# Substitutions in a helical minibinder against NADH dehydrogenase

The target, NADH dehydrogenase: MARHLTDRSTMSEEIDPIASQPKPRSPKSIRSNTMNNLNPLPLDENGDLNAWFDQRFEEKMAQREAAHTPSMTIIATKGTLDMAYPPFILASSAAALGWDVAIFFTFYGLSLLKRDLDLQVTPLGNPAMPMIMPKGSGWLSGRQIQLPTSVMANLPGFQRMASQMMKKGMAQKGVASIEELRELSIEAEVKMIACQMTVELFDWQRTDFIDEIDDWVGAASFLPIAQKADVNLFV

The starting binder, 80 residues long: SEKTLRNIVVLMKLLVVFVKNGMMPPEQFDEGEAISNQLSRQFAALVPGVEPDFRRAIEAEFNAAKREFDRNLAEARARS

The site was a largely helical surface of the target. Small and nonpolar residues, including Ser92, Ala96, Leu97 and Leu184, lay beside the acidic Glu180 and Glu187. The binder's first helix ran along this surface, while parts of its first and second helices also met a methionine-rich stretch of the target, from about Met152 to Lys168.

All structures and effects on binding described here were computed, not measured.

## Round 1: I8M

Replacing Ile8 in the binder's first helix with methionine gave a predicted gain. Ile8 had packed against target Met152, whereas the unbranched, more flexible Met8 found no lasting partner. Binder Asn21 and Met23 also lost their contacts with target Lys173, and binder Met24 left target Met165.

Lost contacts do not readily explain a gain, though the helix may have settled better on the rest of the site once released. I8M was carried forward in the running best.

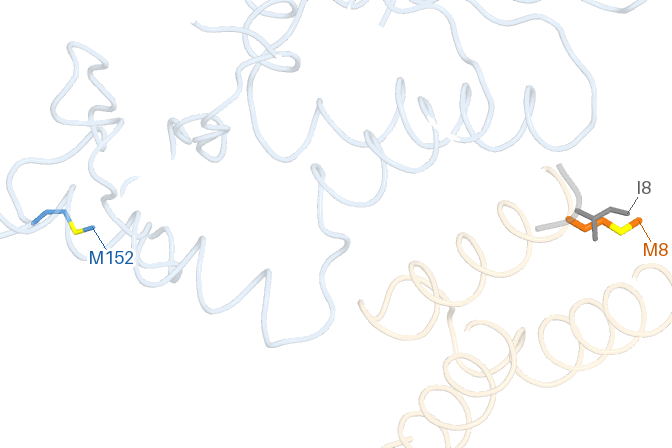
I8M near target Met152, with the old side chain in gray, the new one in orange and target residues in blue. Throughout, dashed lines are the polar contacts of just the one model drawn; the description keeps to bonds found in a majority of the models.

## Round 2: K13M+E61K

This pair brought a large predicted loss. Binder Lys13 had done two jobs, laying its aliphatic stem on target Leu184 and forming a salt bridge with target Glu187. Binder Glu61, in the third helix, had sat near that same glutamate, like charge against like.

The variant could not be placed reliably on the target. Methionine cannot form the salt bridge, and a lysine at 61 may have been no replacement for it, but the two effects could not be separated. Neither substitution was kept.

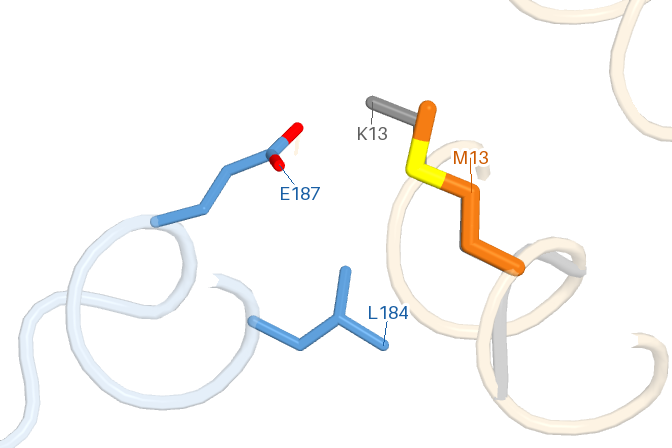
K13M overlaid on the earlier pose, beside target Leu184 and Glu187.

## Round 3: K3R

With arginine in place of binder Lys3, computed binding went down sharply. In the running best, this lysine near the start of the first helix formed a salt bridge with Glu189, in a target loop. The variant had no dependable binding pose.

Arginine keeps the positive charge, so charge alone was apparently not enough. Its broader guanidinium group might fit less well, but the contacts did not establish a cause. Lys3 stayed.

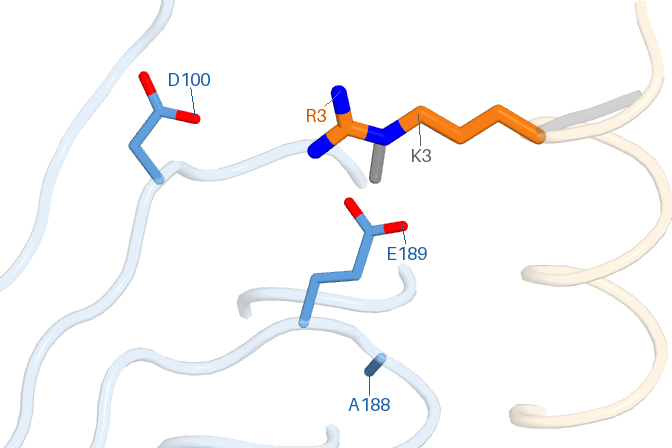
K3R overlaid on the earlier pose, with target Asp100, Ala188 and Glu189.

## Round 4: K3L+L14I

Together these were predicted to destabilize the complex severely, and both were dropped. Leucine at binder position 3 removed the charge that paired with target Glu189. Binder Leu14 had rested on target Ser92, Ser93 and Leu184, in the middle of the site, and isoleucine moves the branch closer to the backbone, where it is less favorable in a helix. No trustworthy pose emerged, and either substitution could have been responsible.

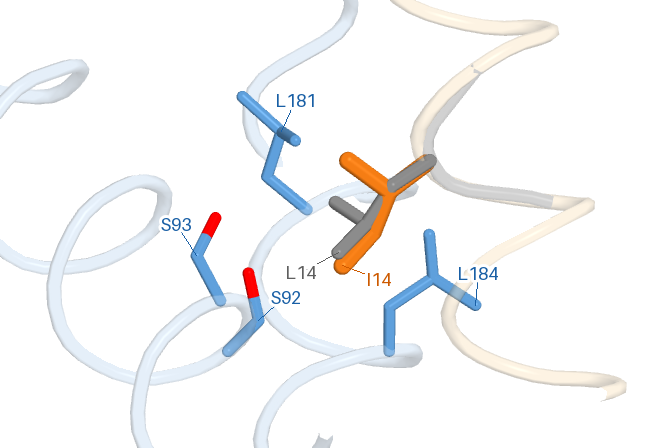
L14I overlaid on the earlier pose, among target Ser92, Ser93, Leu181 and Leu184.

## Round 5: N21E+Q28L

Predicted affinity decreased steeply with this pair. Binder Asn21, at the end of the first helix, only grazed target Ser177 and Glu180 in the running best, and Gln28 in the second helix no longer had a regular partner.

The variant's placement was uncertain. A new carboxylate beside target Glu180 could well have been repulsive, although an effect of Leu28 was not excluded. The running best was unchanged.

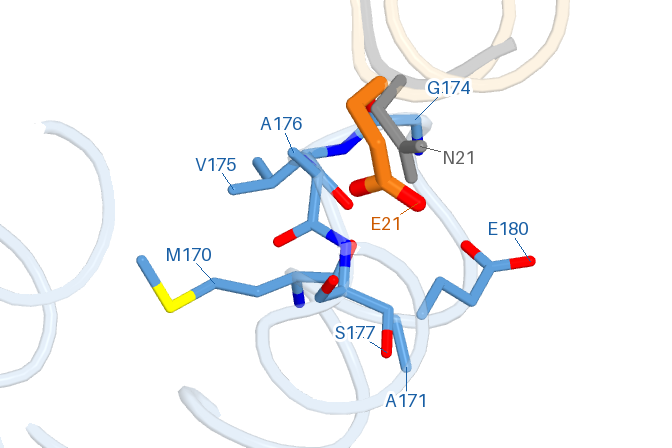
N21E overlaid on the earlier pose, near target Ala176, Ser177 and Glu180.

## Round 6: R6Q

Exchanging binder Arg6 for glutamine produced a large predicted loss and was not retained. This first-helix arginine made only marginal contact with target Glu189, yet without it the complex could not be modelled with confidence. So slight a contact hardly explains the result. Perhaps its positive charge helped at longer range, near the acidic Glu187 and Glu189.

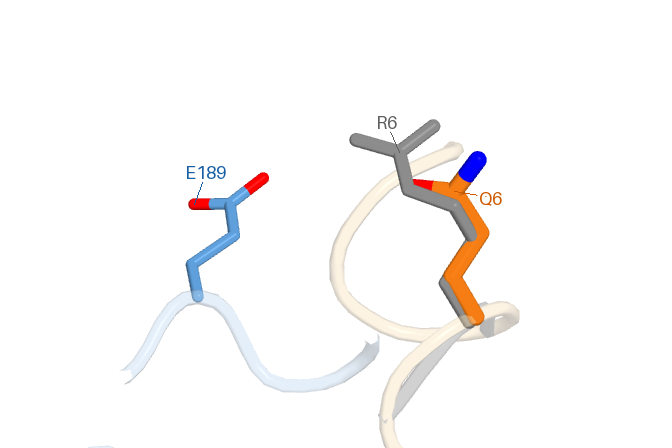
R6Q overlaid on the earlier pose, next to target Glu189.

## Round 7: K13R

Arginine at binder position 13 was predicted to destabilize the complex strongly. It could in principle have preserved both the packing on target Leu184 and the salt bridge to target Glu187, but no convincing pose was found. Lysine's particular reach and compact amino group may have let it satisfy both partners at once. Lys13 remained.

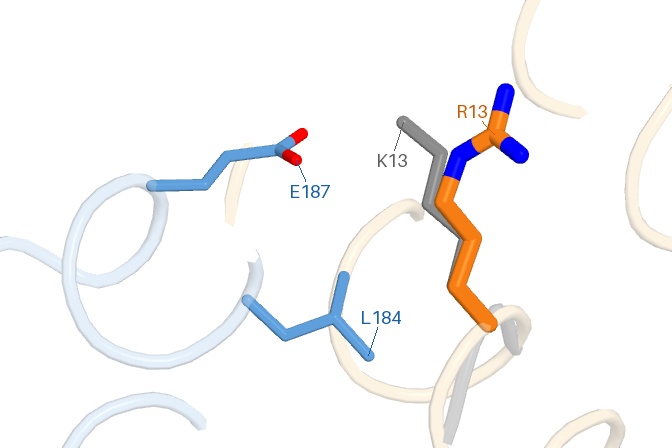
K13R overlaid on the earlier pose, with target Leu184 and Glu187.

## Round 8: L11S+M23I

Computed binding went far down when these two were combined. Binder Leu11 had covered target Ala96 and Leu97, and Met23, in the loop after the first helix, had leaned on target Tyr85.

Serine is too small and polar to cover a nonpolar patch as leucine does, and isoleucine lacks methionine's reach and flexibility. Either could account for the loss, and the variant's pose was too uncertain to say more. Both were discarded.

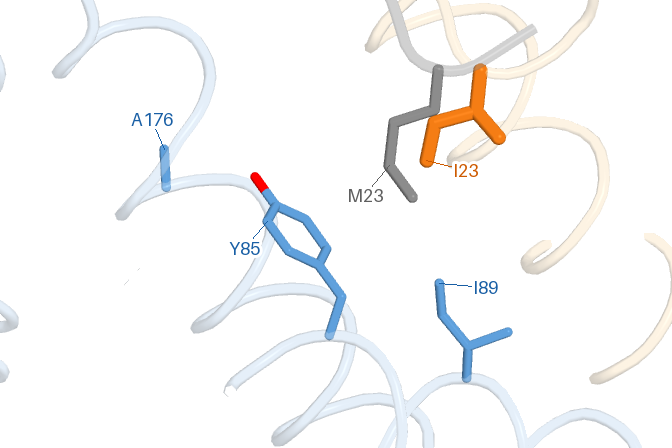
M23I with target Tyr85, Ile89 and Ala176.

## Round 9: N21Y+A34E

Predicted affinity increased with this pair. Where binder Asn21 had merely brushed the surface, Tyr21 packed against target Ala176, Ser177 and Glu180 and hydrogen-bonded to Glu180. Binder position 34, in the second helix, had no persistent target contact as alanine or glutamate. Binder Val17 lost its contact with target Glu180.

Tyrosine offers a broad ring for packing and a hydroxyl that can donate to a carboxylate, which makes it the likelier source of the gain, although it was never tested alone. Both substitutions joined I8M in the running best.

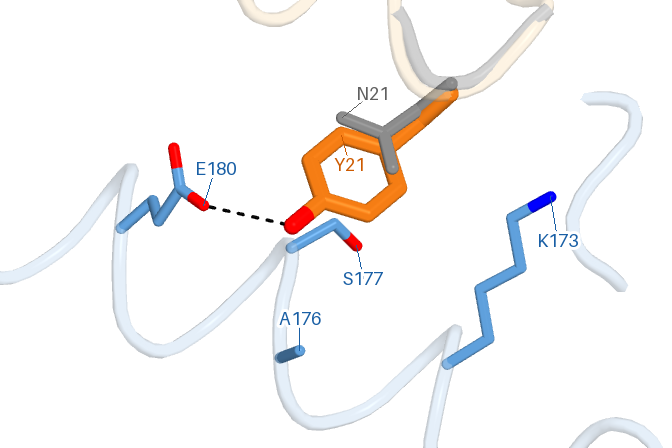
N21Y, with the old binder overlaid on the new pose, beside target Lys173, Ala176, Ser177 and Glu180.

## Round 10: K3R+V17Y

The result was a large predicted loss. Binder Arg3 kept the salt bridge to target Glu189 and packed against it too. Binder Val17 had touched only target Leu181, whereas Tyr17 reached Ser177, Glu180, Leu181 and Leu184 and hydrogen-bonded to the backbone of Ser177.

These richer contacts did not explain the loss. The ring may have crowded a space suited to valine, but K3R alone had already caused a large predicted loss in round 3, so Tyr17 could not be singled out. Neither was adopted.

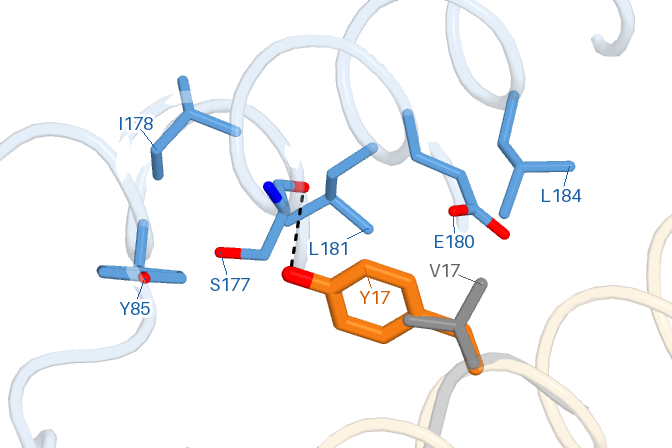
V17Y, with the old binder overlaid on the new pose, among target Ser177, Glu180, Leu181 and Leu184.

## Round 11: E51D

Shortening binder Glu51 to aspartate made computed binding go down. This loop position had no sustained contact with the target in either form, and the only difference noted at the interface was that binder Val17 regained its packing on target Glu180. The contacts offered no explanation, and Glu51 was kept.

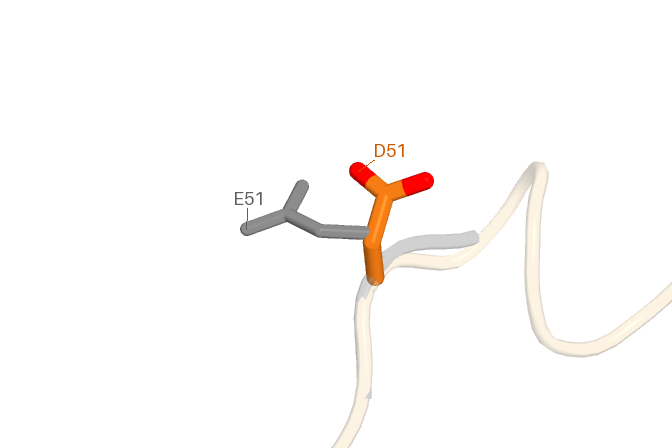
E51D, with the old binder overlaid on the new pose and no target residue close enough to be drawn.

## Round 12: K13E+I35V

These substitutions led to a steep decrease in predicted affinity and were set aside. Glutamate at binder position 13 replaced the salt-bridge partner of target Glu187 with a like charge. Binder Ile35, in the second helix, was not in steady contact with the target in the running best.

The variant had no credible pose. Charge reversal was the more plausible cause, in keeping with the other losses involving Lys13, though it was not isolated.

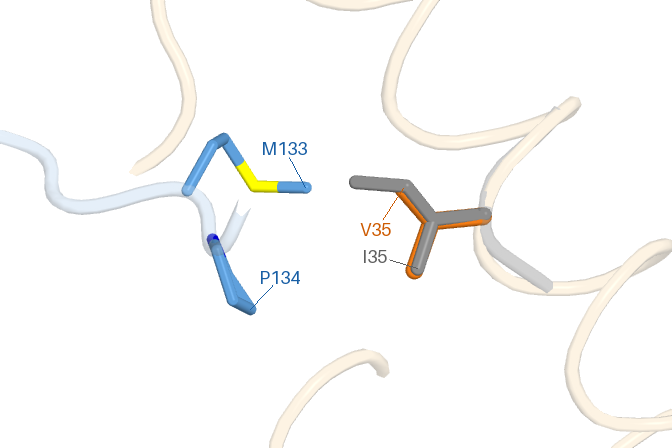
I35V overlaid on the earlier pose, near target Met133 and Pro134.

## Round 13: M8I+M12Q

This combination was predicted to destabilize the complex markedly. Restoring binder Ile8 brought back the packing on target Met152, while neither methionine nor glutamine at binder position 12 engaged the target consistently.

The result agreed with round 1, where the design without the Met152 contact fared better. Gln12 may also have contributed, perhaps by altering the binder's own packing. Both methionines stayed.

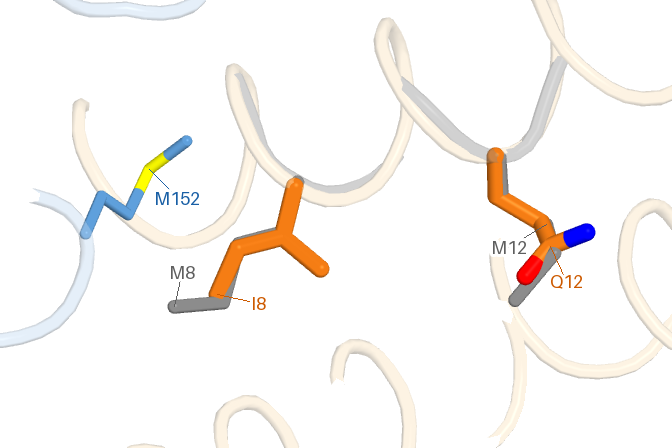
M8I+M12Q, with the old binder overlaid on the new pose, near target Met152.

## Round 14: F18I+E61H

A large predicted loss followed this pair. Binder Phe18 had packed on target Ile89, but Ile18 met target Met165 instead. The binder shifted, and its Leu11 lost contact with target Leu97. His61 removed the like-charge pairing with target Glu187 without making a stable contact of its own.

The smaller isoleucine may have failed to hold the helix against Ile89, though His61 could also have played a part. Neither was carried forward.

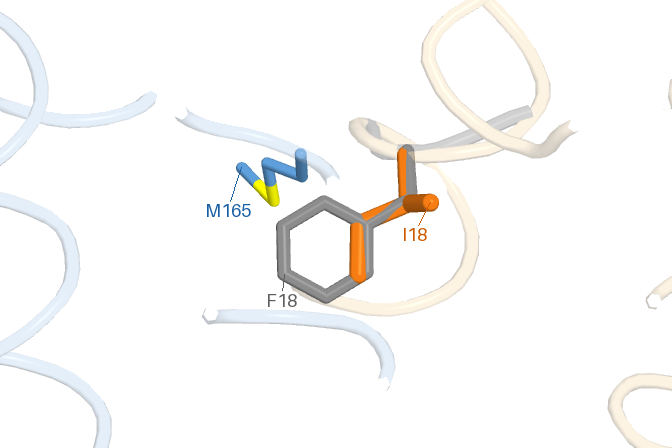
F18I, with the old binder overlaid on the new pose, beside target Met165.

## Round 15: L11F+F18Y

Computed binding went down heavily with these two substitutions. Binder Leu11 had packed on target Ala96 and Leu97, whereas Phe11 contacted Leu155 and Phe158. Binder Tyr18 likewise exchanged target Ile89 for Met165.

As in rounds 13 and 14, contact with the methionine-rich stretch accompanied a poorer prediction. Extra bulk at 11 or the hydroxyl at 18 may have fitted badly on the nonpolar helical surface. The pair was not kept.

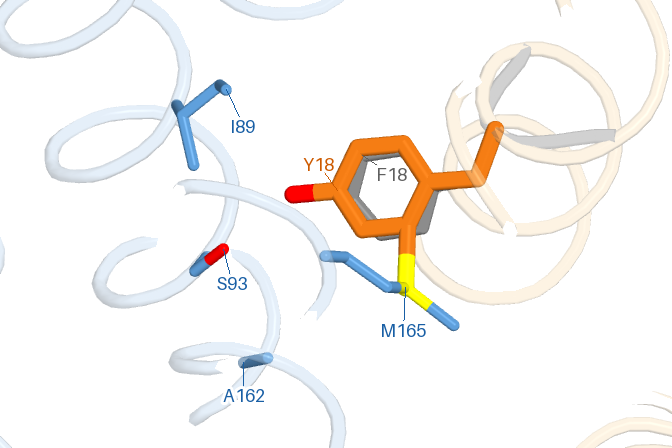
F18Y, with the old binder overlaid on the new pose, among target Ile89, Ser93, Ala162 and Met165.

## The best design

The best design overall carried I8M+N21Y+A34E: SEKTLRNMVVLMKLLVVFVKYGMMPPEQFDEGEEISNQLSRQFAALVPGVEPDFRRAIEAEFNAAKREFDRNLAEARARS

Its predicted affinity was far higher than that of the starting binder, and its interface was modelled with confidence.

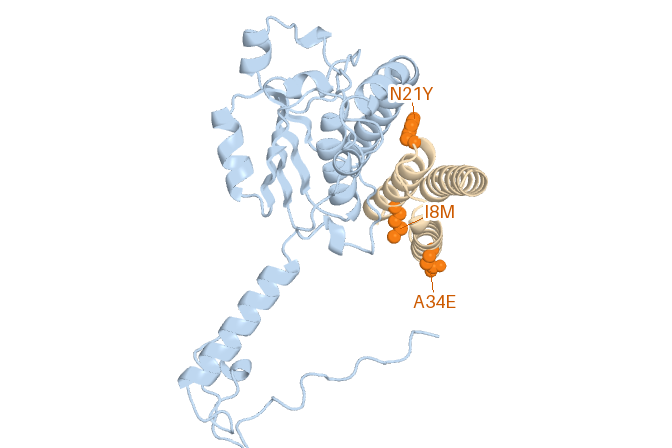
The whole final complex, with the target in pale blue, the binder in pale orange and side chains that differ from the start as orange spheres.

## What this target wants

The predictions favored an interface carried by the binder's first helix and the loop after it. Its nonpolar center placed Val10 on target Ala96, Glu187 and Ala188, Leu11 on Ala96 and Leu97, Leu14 on Ser92, Ser93 and Leu184, and Val17 on Leu181. Binder Phe18 covered target Ile89, and Met23 reached Tyr85. No variant that resized or reshaped these side chains did better, although all such changes came in pairs and Val10 was never varied.

At the acidic edge, the models favored binder Lys3, Lys13 and Lys20 opposite target Glu189, Glu187 and Glu180, respectively, with Arg6 nearby. Lys20 went untested, but even arginine was a poor substitute at 3 or 13. Binder position 21 appeared to suit tyrosine, which could both pack and hydrogen-bond at target Glu180, and position 8 favored methionine over isoleucine.

The predictions argued against placing acidic side chains at binder positions 13 and 21, removing the charge at 6, or trading the helical site for contacts with the target's methionine-rich stretch. They also gave no support to judging a design by its contacts alone, since one variant shed contacts and gained in predicted affinity while another added them and lost.